Q: The target is a VRR-NUC domain-containing protein from Acetobacter: MSQHEEDRLHTFIWKAMQFMLPDDAVAWSNENRQCGPREGFRRKQRGCVPGVPDMVVNWKGRPLYIEIKTPKGTVSKVQRDMHKRLKAAGAAVAICRSLEDVVYFLETHDVPLKGAVMA

The starting antibody Fv is: VH: QVQLVQSGAEVKKPGSSVKVSCKASGGSFDDIFISWVRQAPGQGLEYLGWIIIDEGITKYNEKFKGRVTITADKSTSTAYMELSSLRSEDTAVYYCARHEWEDDSPRFFIAYWGQGTMVTVSS VL: DVVMTQSPLSLPVTLGQPASISCRSSQSHVLSYAVTYHYWFQQRPGQSPRRLIYKDSNRSSGVPDRFSGSGSGTDFTLKISRVEAEDVGVYYCMQEYSTRYTFGQGTKLEIK

The two are predicted to dock like this:
Amino acid sequence: MSQHEEDRLHTFIWKAMQFMLPDDAVAWSNENRQCGPREGFRRKQRGCVPGVPDMVVNWKGRPLYIEIKTPKGTVSKVQRDMHKRLKAAGAAVAICRSLEDVVYFLETHDVPLKGAVMA
Amino acid sequence: QVQLVQSGAEVKKPGSSVKVSCKASGGSFDDIFISWVRQAPGQGLEYLGWIIIDEGITKYNEKFKGRVTITADKSTSTAYMELSSLRSEDTAVYYCARHEWEDDSPRFFIAYWGQGTMVTVSS
Amino acid sequence: DVVMTQSPLSLPVTLGQPASISCRSSQSHVLSYAVTYHYWFQQRPGQSPRRLIYKDSNRSSGVPDRFSGSGSGTDFTLKISRVEAEDVGVYYCMQEYSTRYTFGQGTKLEIK
């Protein structure tokens, strides 16, 4: 139930970002959904790392990572450790619980957004 | 126990510039987000712009087109606001304000205010 | 440009009586993915502003529960359930929209 809700939020945010990001930003989502032990083993073998944030926006040479959570969702210790490592590597990272949070994060990191700035 | 301490009062002539400092202490030092606001005598509050000190990112109120420059010194956790081409209408108390981070969120909200710096522009 | 309009601009109130201050924004977020947040600040005579309300209805720490904020869309209200002598001062609304900030004109609250 909470995973389904989070997936809907993720999809909504992703779709909105397609209208908002500047033309020279590059963004994508990382697949982090639960899977059985067999698929989990295969992902690890290919270099998938636990705790990687759900989305990234690459803008002017800096990665901006977005961890999607529902309003009540918790951030795991694995995710918090990865966030610290990403920040230490020079990335920006935020936990976002709404499209509003994503817009705020991107704007406070100098990403010029389309359509979100109406005045 | 967040504290914001601003530089002292200044008297300036028209056409000159003024630079006001705001030193932040207490709270988190990783994400110091400072806004600048002014208040002319007997008037309301007017927003000037903001800076995130560690990132050096700024945004300005367009009304001040090129007259306001906001900078910072990360090593001292100090923000600066410079207003150029001063006019008598720029006579005001200039405030800095610090935003407070909301846990597990990208968001900050204006929360704490400095003591204000009186700037008087007179010929 | 966003305009924040406060009403009333002068508010004489009898001690112990309620007070209400309205704020209207010219900015509508219905046409945007961005969300607006509203603040209320109190400025006592000779002092710096003090935050009372943020995120429309969140009361700041140390602010008495007789202060409340509410509103939706473009219309926002600060209410004081029982005015006390220490409440004298000027009250400002402020809108946050896409990391831009706009103050209302202020409302001077006085004791009759």

A: All structures and all shifts in binding described here are computed predictions, unconfirmed by measurement.

Q: With each chain numbered sequentially, what does H:S105E do in the first round?

A: H:Ser105, in CDR-H3, only grazes the target's Ile95. With glutamate there, the modelled interface deteriorates sharply. No reliable pose emerges, perhaps because a longer, acidic side chain fits poorly near the target's Asp101. The starting design remains the parent.

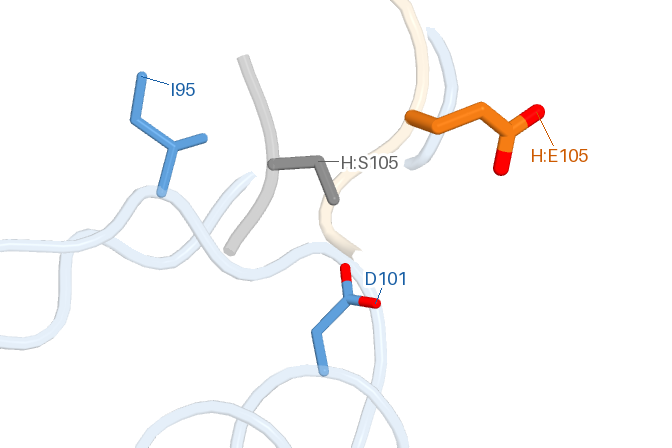
H:S105E near target Ile95 and Asp101, overlaid on the parent's pose, with the old side chain gray, the new one orange and target residues blue. The close-ups each come from a single predicted structure, whose polar contacts are dashed; the text goes by what most predictions agree on, which may be fewer bonds.

Q: What about its neighbour, with H:D104I?

A: H:Asp104 forms a salt bridge with the target's Arg80, rests against its Ile95 and makes a backbone hydrogen bond to its Arg97. The variant is far less likely to bind, by the model, and cannot be placed with confidence. Isoleucine has no charge to pair with arginine, which probably explains the loss.

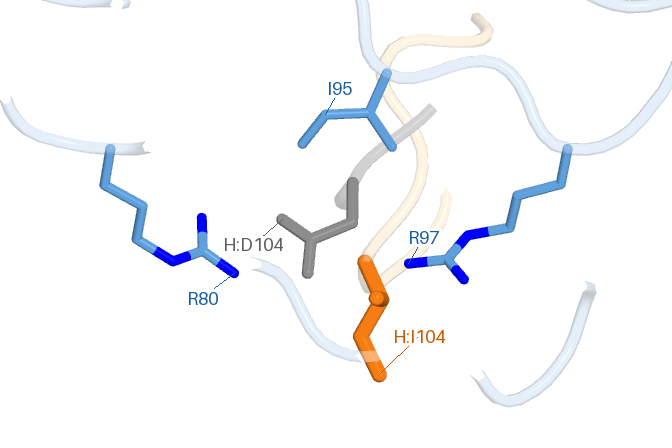
H:D104I on the parent's pose, with target Arg80, Ile95 and Arg97.

Q: How do L:E96Y and L:S98A fare together?

A: In CDR-L3, L:Glu96 lightly touches target Tyr104, and L:Ser98 brushes target Glu107. The pair makes the modelled interface deteriorate greatly, leaving no dependable pose. Added bulk or lost polar groups could be responsible, but the two changes cannot be separated.

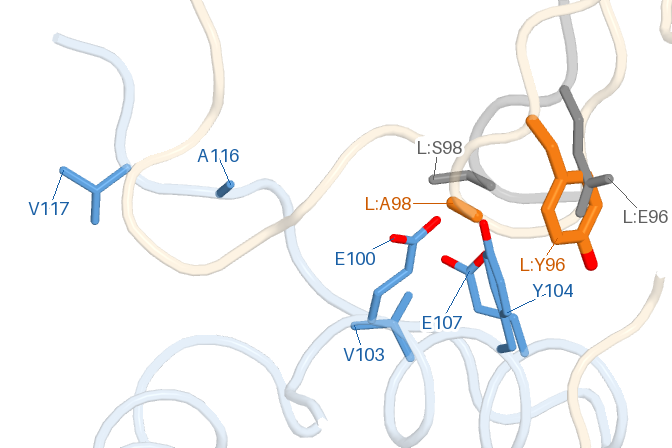
L:E96Y and L:S98A, with target residues including Glu100, Tyr104 and Glu107.

Q: And H:S105F combined with L:L31W?

A: H:Ser105 has its faint contact with target Ile95, while L:Leu31, in CDR-L1, lies against target Met118. By the model, binding becomes much less likely. The pose is uncertain, so crowding by either large aromatic ring is only a plausible guess.

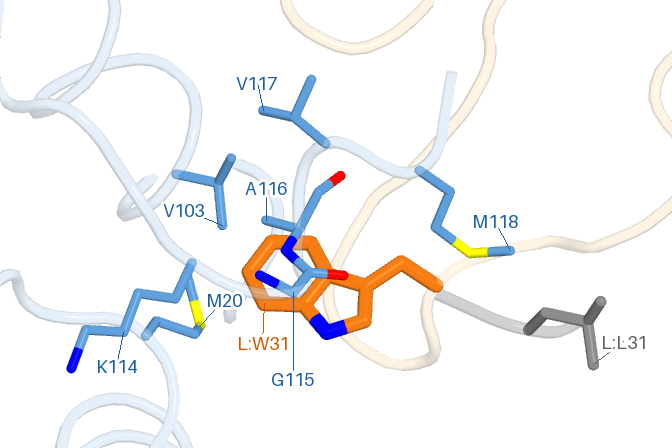
L:L31W on the parent's pose, near target Met20, Val103 and Lys114 through Met118.

Q: What happens with H:I57V and L:S98N?

A: H:Ile57, in CDR-H2, packs against target His109 and Asp110, and L:Ser98 just reaches target Glu107. The modelled interface improves, and this variant becomes the parent. H:Val57 only skims the target, but L:Asn98 settles against target Glu107. Nearby, H:Lys59 gains a salt bridge with target Asp110 and a hydrogen bond to the backbone of target Glu107. H:Arg107 adds packing against target Asp101, while H:Pro106 loses target Cys96. The smaller valine may let the lysine approach, though neither change can be credited alone.

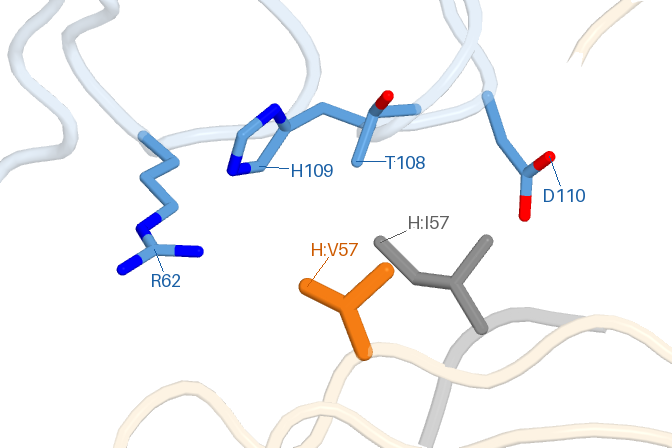
H:I57V with target Arg62, Thr108, His109 and Asp110.

Q: What does H:P106S do to that parent?

A: H:Pro106 sits against target Asp101 and Phe105. Serine makes the design far less likely to bind, by the model, and no convincing pose is found. Proline probably supplies both a nonpolar surface for the phenylalanine and a backbone restraint that shapes CDR-H3.

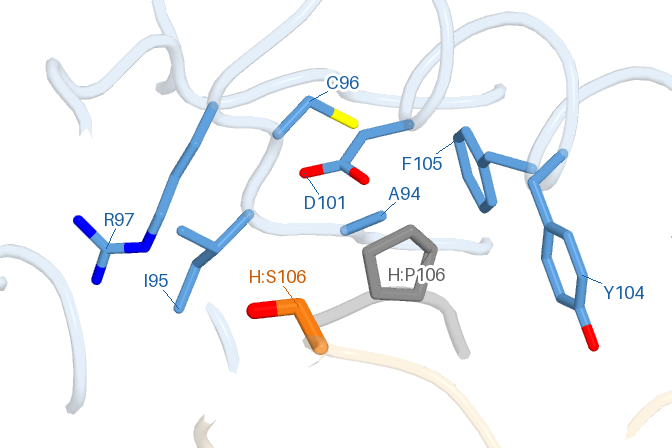
H:P106S on the parent's pose, with target residues including Cys96, Asp101 and Phe105.

Q: How does L:S32P turn out?

A: In this parent, L:Ser32 has no lasting contact with the target. With proline the modelled interface improves, so the change is carried forward. L:Pro32 lies against target Gly115, L:Leu31 gains target Glu107 and Leu113, and L:Tyr33 gains target Phe12, although L:Val35 loses target Tyr104. Glycine leaves its backbone open to close packing, and proline may also hold CDR-L1 in a shape that suits its neighbours.

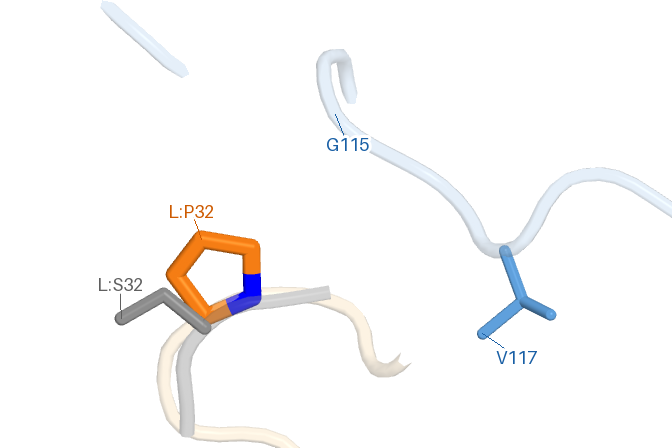
L:S32P with target Gly115 and Val117.

Q: What comes of L:Y33V with L:Y97D?

A: L:Tyr33 contacts target Phe12, Leu99 and Glu100, whereas L:Tyr97 has no steady partner on the target. Here the modelled interface deteriorates. L:Val33 trades target Phe12 for Val103 and Val117, and L:Asp97 makes no stable contact. Other contacts appear, including a salt bridge from L:Arg100 to target Glu107, so the contacts do not readily explain the result. Replacing L:Tyr97 might disturb the antibody's own packing.

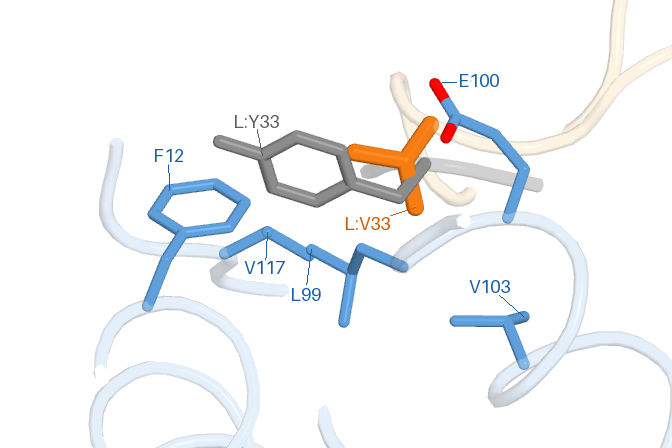
L:Y33V with target Phe12, Leu99, Glu100, Val103 and Val117.

Q: And L:Y33N with L:Y97K, at the same positions?

A: Again L:Tyr33 starts against target Phe12, Leu99 and Glu100, with L:Tyr97 unengaged. This variant is less likely to bind than the parent, by the model. L:Asn33 loses target Phe12 but hydrogen bonds to target Glu100, L:Lys97 finds no steady partner, and L:His29 lets go of target Met118. Both paired rounds remove L:Tyr97, which makes that loss a suspect, but neither isolates it.

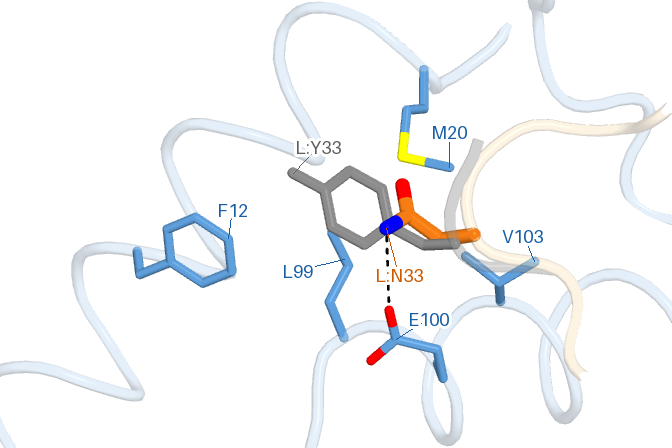
L:Y33N with target Phe12, Met20, Leu99, Glu100 and Val103.

Q: What is the effect of L:L31F?

A: L:Leu31 now nestles among target Glu107, Leu113 and Ala116. The modelled interface deteriorates with phenylalanine. The ring contacts target Gly115 instead, and L:Asn98 loses a hydrogen bond to target Glu107. A branched leucine seems to fit this spot better than a broad, flat ring.

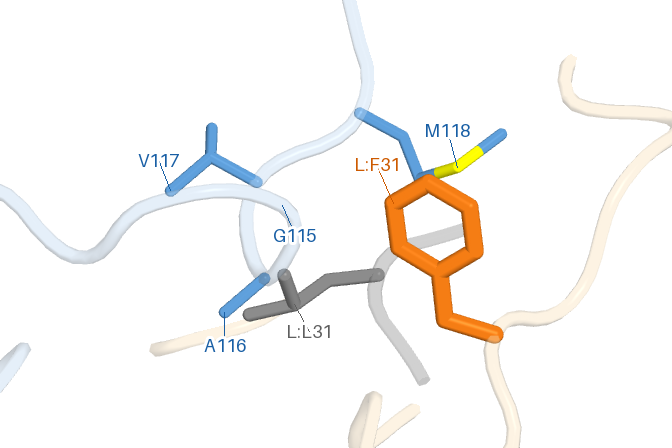
L:L31F with target Gly115 through Met118, the parent overlaid on the variant's pose.

Q: What about H:F33V?

A: H:Phe33, in CDR-H1, makes no consistent contact with the target. The modelled interface improves greatly, and this becomes the parent. Valine has no steady target contact either, but H:Val57 now packs against target His109 and H:Phe108 against target Thr108, while H:Arg107 loses its hydrogen bond to the backbone of target Glu100. The effect looks indirect: removing bulk may let the neighbouring heavy-chain loops settle onto the target's helix.

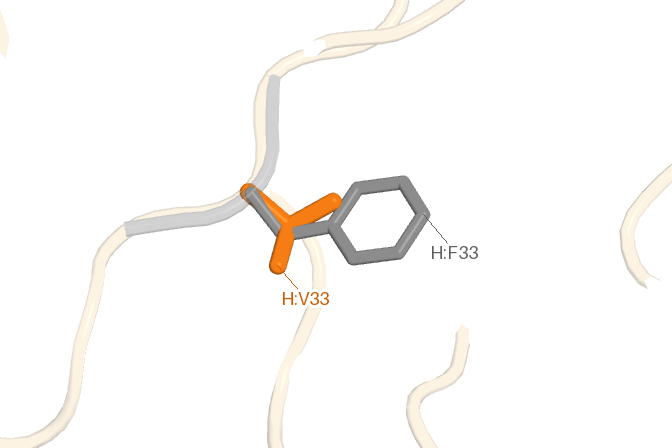
H:F33V, with no target residue near enough to be drawn.

Q: How does L:Y33G compare?

A: L:Tyr33 still rests on target Phe12, Leu99 and Glu100. The modelled interface is about as good without it, and the parent is kept. Glycine makes only faint contacts, but H:Arg107 regains its hydrogen bond to target Glu100, H:Phe108 packs against target Tyr104, and L:Leu31 reaches target Met20. These gains may offset the missing ring, which appears dispensable in this parent.

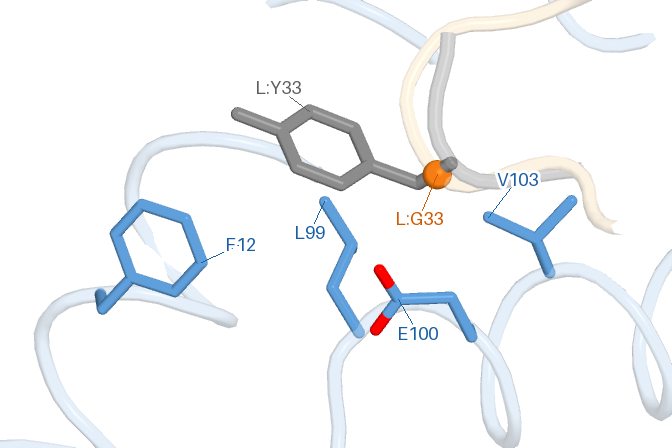
L:Y33G with target Phe12, Leu99, Glu100 and Val103.

Q: What follows from H:E55Q?

A: H:Glu55, in CDR-H2, has a salt bridge with target Arg62 and a hydrogen bond to target His109. By the model, the glutamine variant is less likely to bind. It merely brushes target Ala92 and His109, and CDR-L1 loses contacts with target Val117 through Ala119. Since glutamine is nearly the same size as glutamate, the missing charge is the likely cause.

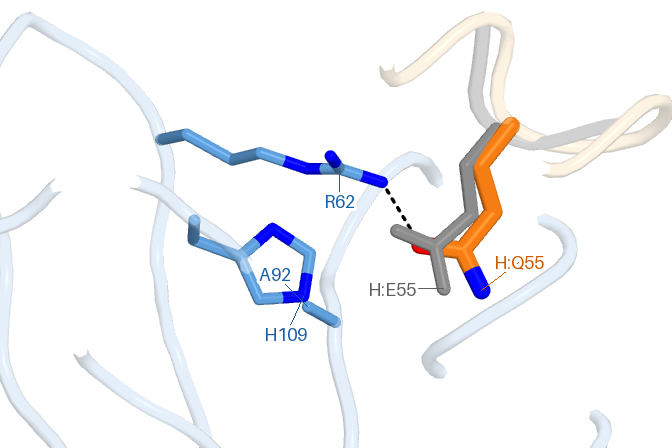
H:E55Q with target Arg62, Ala92 and His109.

Q: And L:Y33E?

A: This replaces the ring lying against target Phe12, Leu99 and Glu100, and the modelled interface deteriorates. L:Glu33 keeps only target Leu99, while L:Ser28 and L:His29 lose contacts with target Val117 through Ala119. Because glycine is tolerated, the trouble is probably what glutamate brings: a negative charge beside target Glu100 and a largely nonpolar patch.

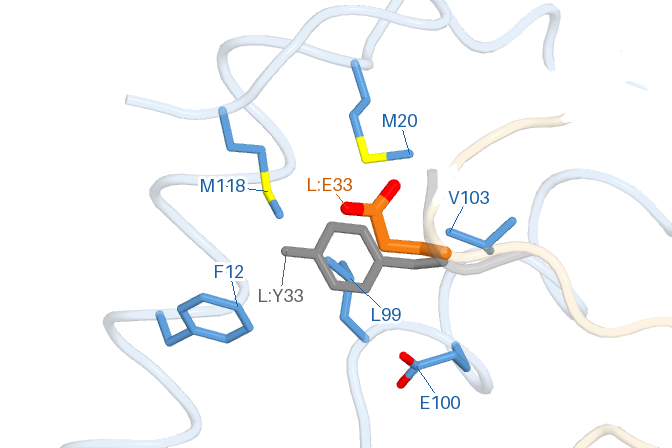
L:Y33E with target residues including Phe12, Leu99, Glu100 and Met118.

Q: What do H:S105N and L:T99L do together?

A: H:Ser105 grazes target Ile95, and L:Thr99 sits against target Tyr104 and Thr108. The design becomes much less likely to bind, by the model. H:Asn105 lightly touches target Ile95 and Asp101, and L:Leu99 adds target Glu107 to the threonine's contacts. However, CDR-L1 loses its backbone hydrogen bonds to target Val117 and Ala119. Either larger side chain might shift the antibody enough to break that pairing.

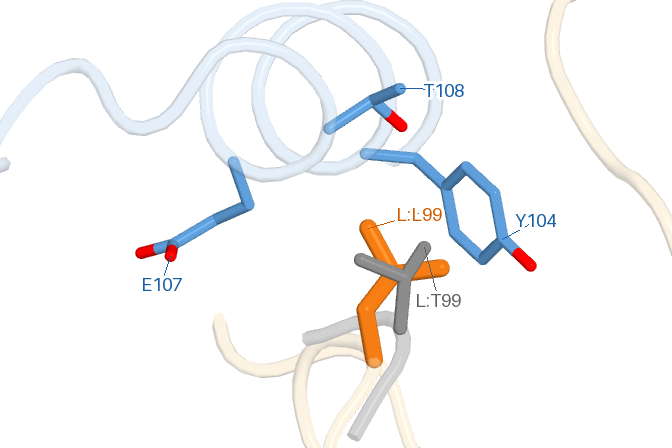
L:T99L with target Tyr104, Glu107 and Thr108.

Q: How does L:V30I fare?

A: L:Val30 makes a backbone-to-backbone hydrogen bond with target Val117 and packs against target Ala119. The modelled interface is essentially unchanged, so the parent stays. Isoleucine keeps both interactions, with some reshuffling of its neighbours' contacts. A bond made by the backbone is presumably indifferent to a slightly longer side chain.

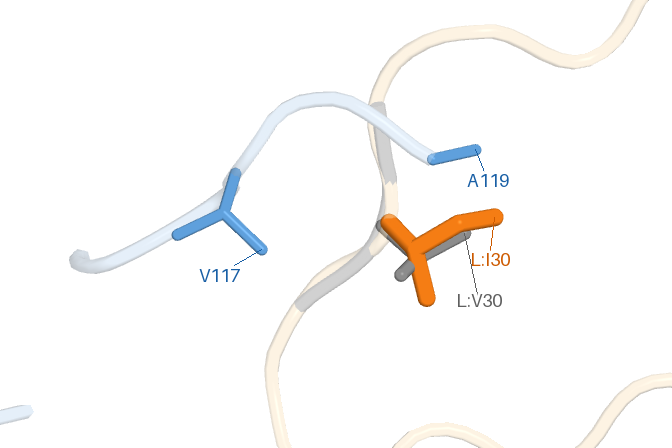
L:V30I with target Val117 and Ala119.

Q: Which design ranks highest overall?

A: The one carrying H:F33V, H:I57V, L:S32P and L:S98N. By the model, it is far more likely to bind than the start, and its interface is predicted with confidence. Its sequence is: VH: QVQLVQSGAEVKKPGSSVKVSCKASGGSFDDIVISWVRQAPGQGLEYLGWIIIDEGVTKYNEKFKGRVTITADKSTSTAYMELSSLRSEDTAVYYCARHEWEDDSPRFFIAYWGQGTMVTVSS VL: DVVMTQSPLSLPVTLGQPASISCRSSQSHVLPYAVTYHYWFQQRPGQSPRRLIYKDSNRSSGVPDRFSGSGSGTDFTLKISRVEAEDVGVYYCMQEYNTRYTFGQGTKLEIK

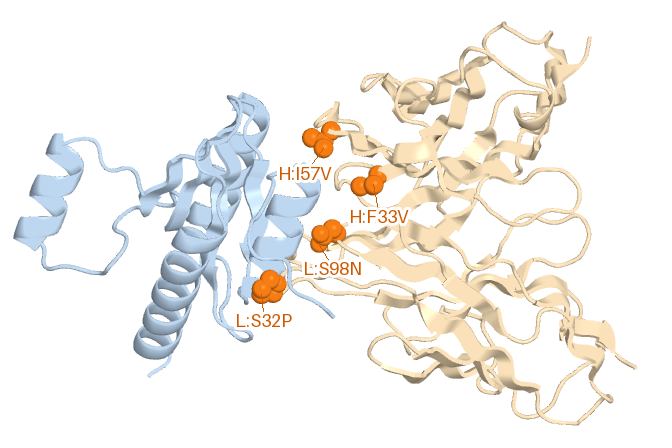
The whole final complex, with the target pale blue, the binder pale orange and side chains that differ from the start as orange spheres.

Q: What does this target want from a binder?

A: The predictions favor close packing on the target helix that includes Tyr104, Phe105 and Thr108, supplied by H:Trp50, H:Pro106, H:Arg107, H:Phe108 and L:Thr99. Around it they favor matched charges: acidic H:Glu55 and H:Asp104 for target Arg62 and Arg80, and basic H:Lys59 and H:Arg107 for target Asp110 and Asp101. Polar L:Glu96 and L:Asn98 add hydrogen bonds to target Tyr104 and Glu107.

Along the target loop from Leu113 to Ala119, they favor backbone pairing through L:Ser28 and L:Val30, followed by branched L:Leu31 and rigid L:Pro32. Isoleucine can stand in for L:Val30, and glycine for L:Tyr33. Just off the interface, compact H:Val33 is strongly preferred to phenylalanine.

They argue against neutralizing H:Glu55 or H:Asp104, swapping H:Pro106 for serine, putting an aromatic ring in place of L:Leu31, or putting glutamate in place of L:Tyr33 or H:Ser105. Keeping H:Ser105 small and retaining L:Tyr97 also look safer, although that evidence comes mostly from paired changes.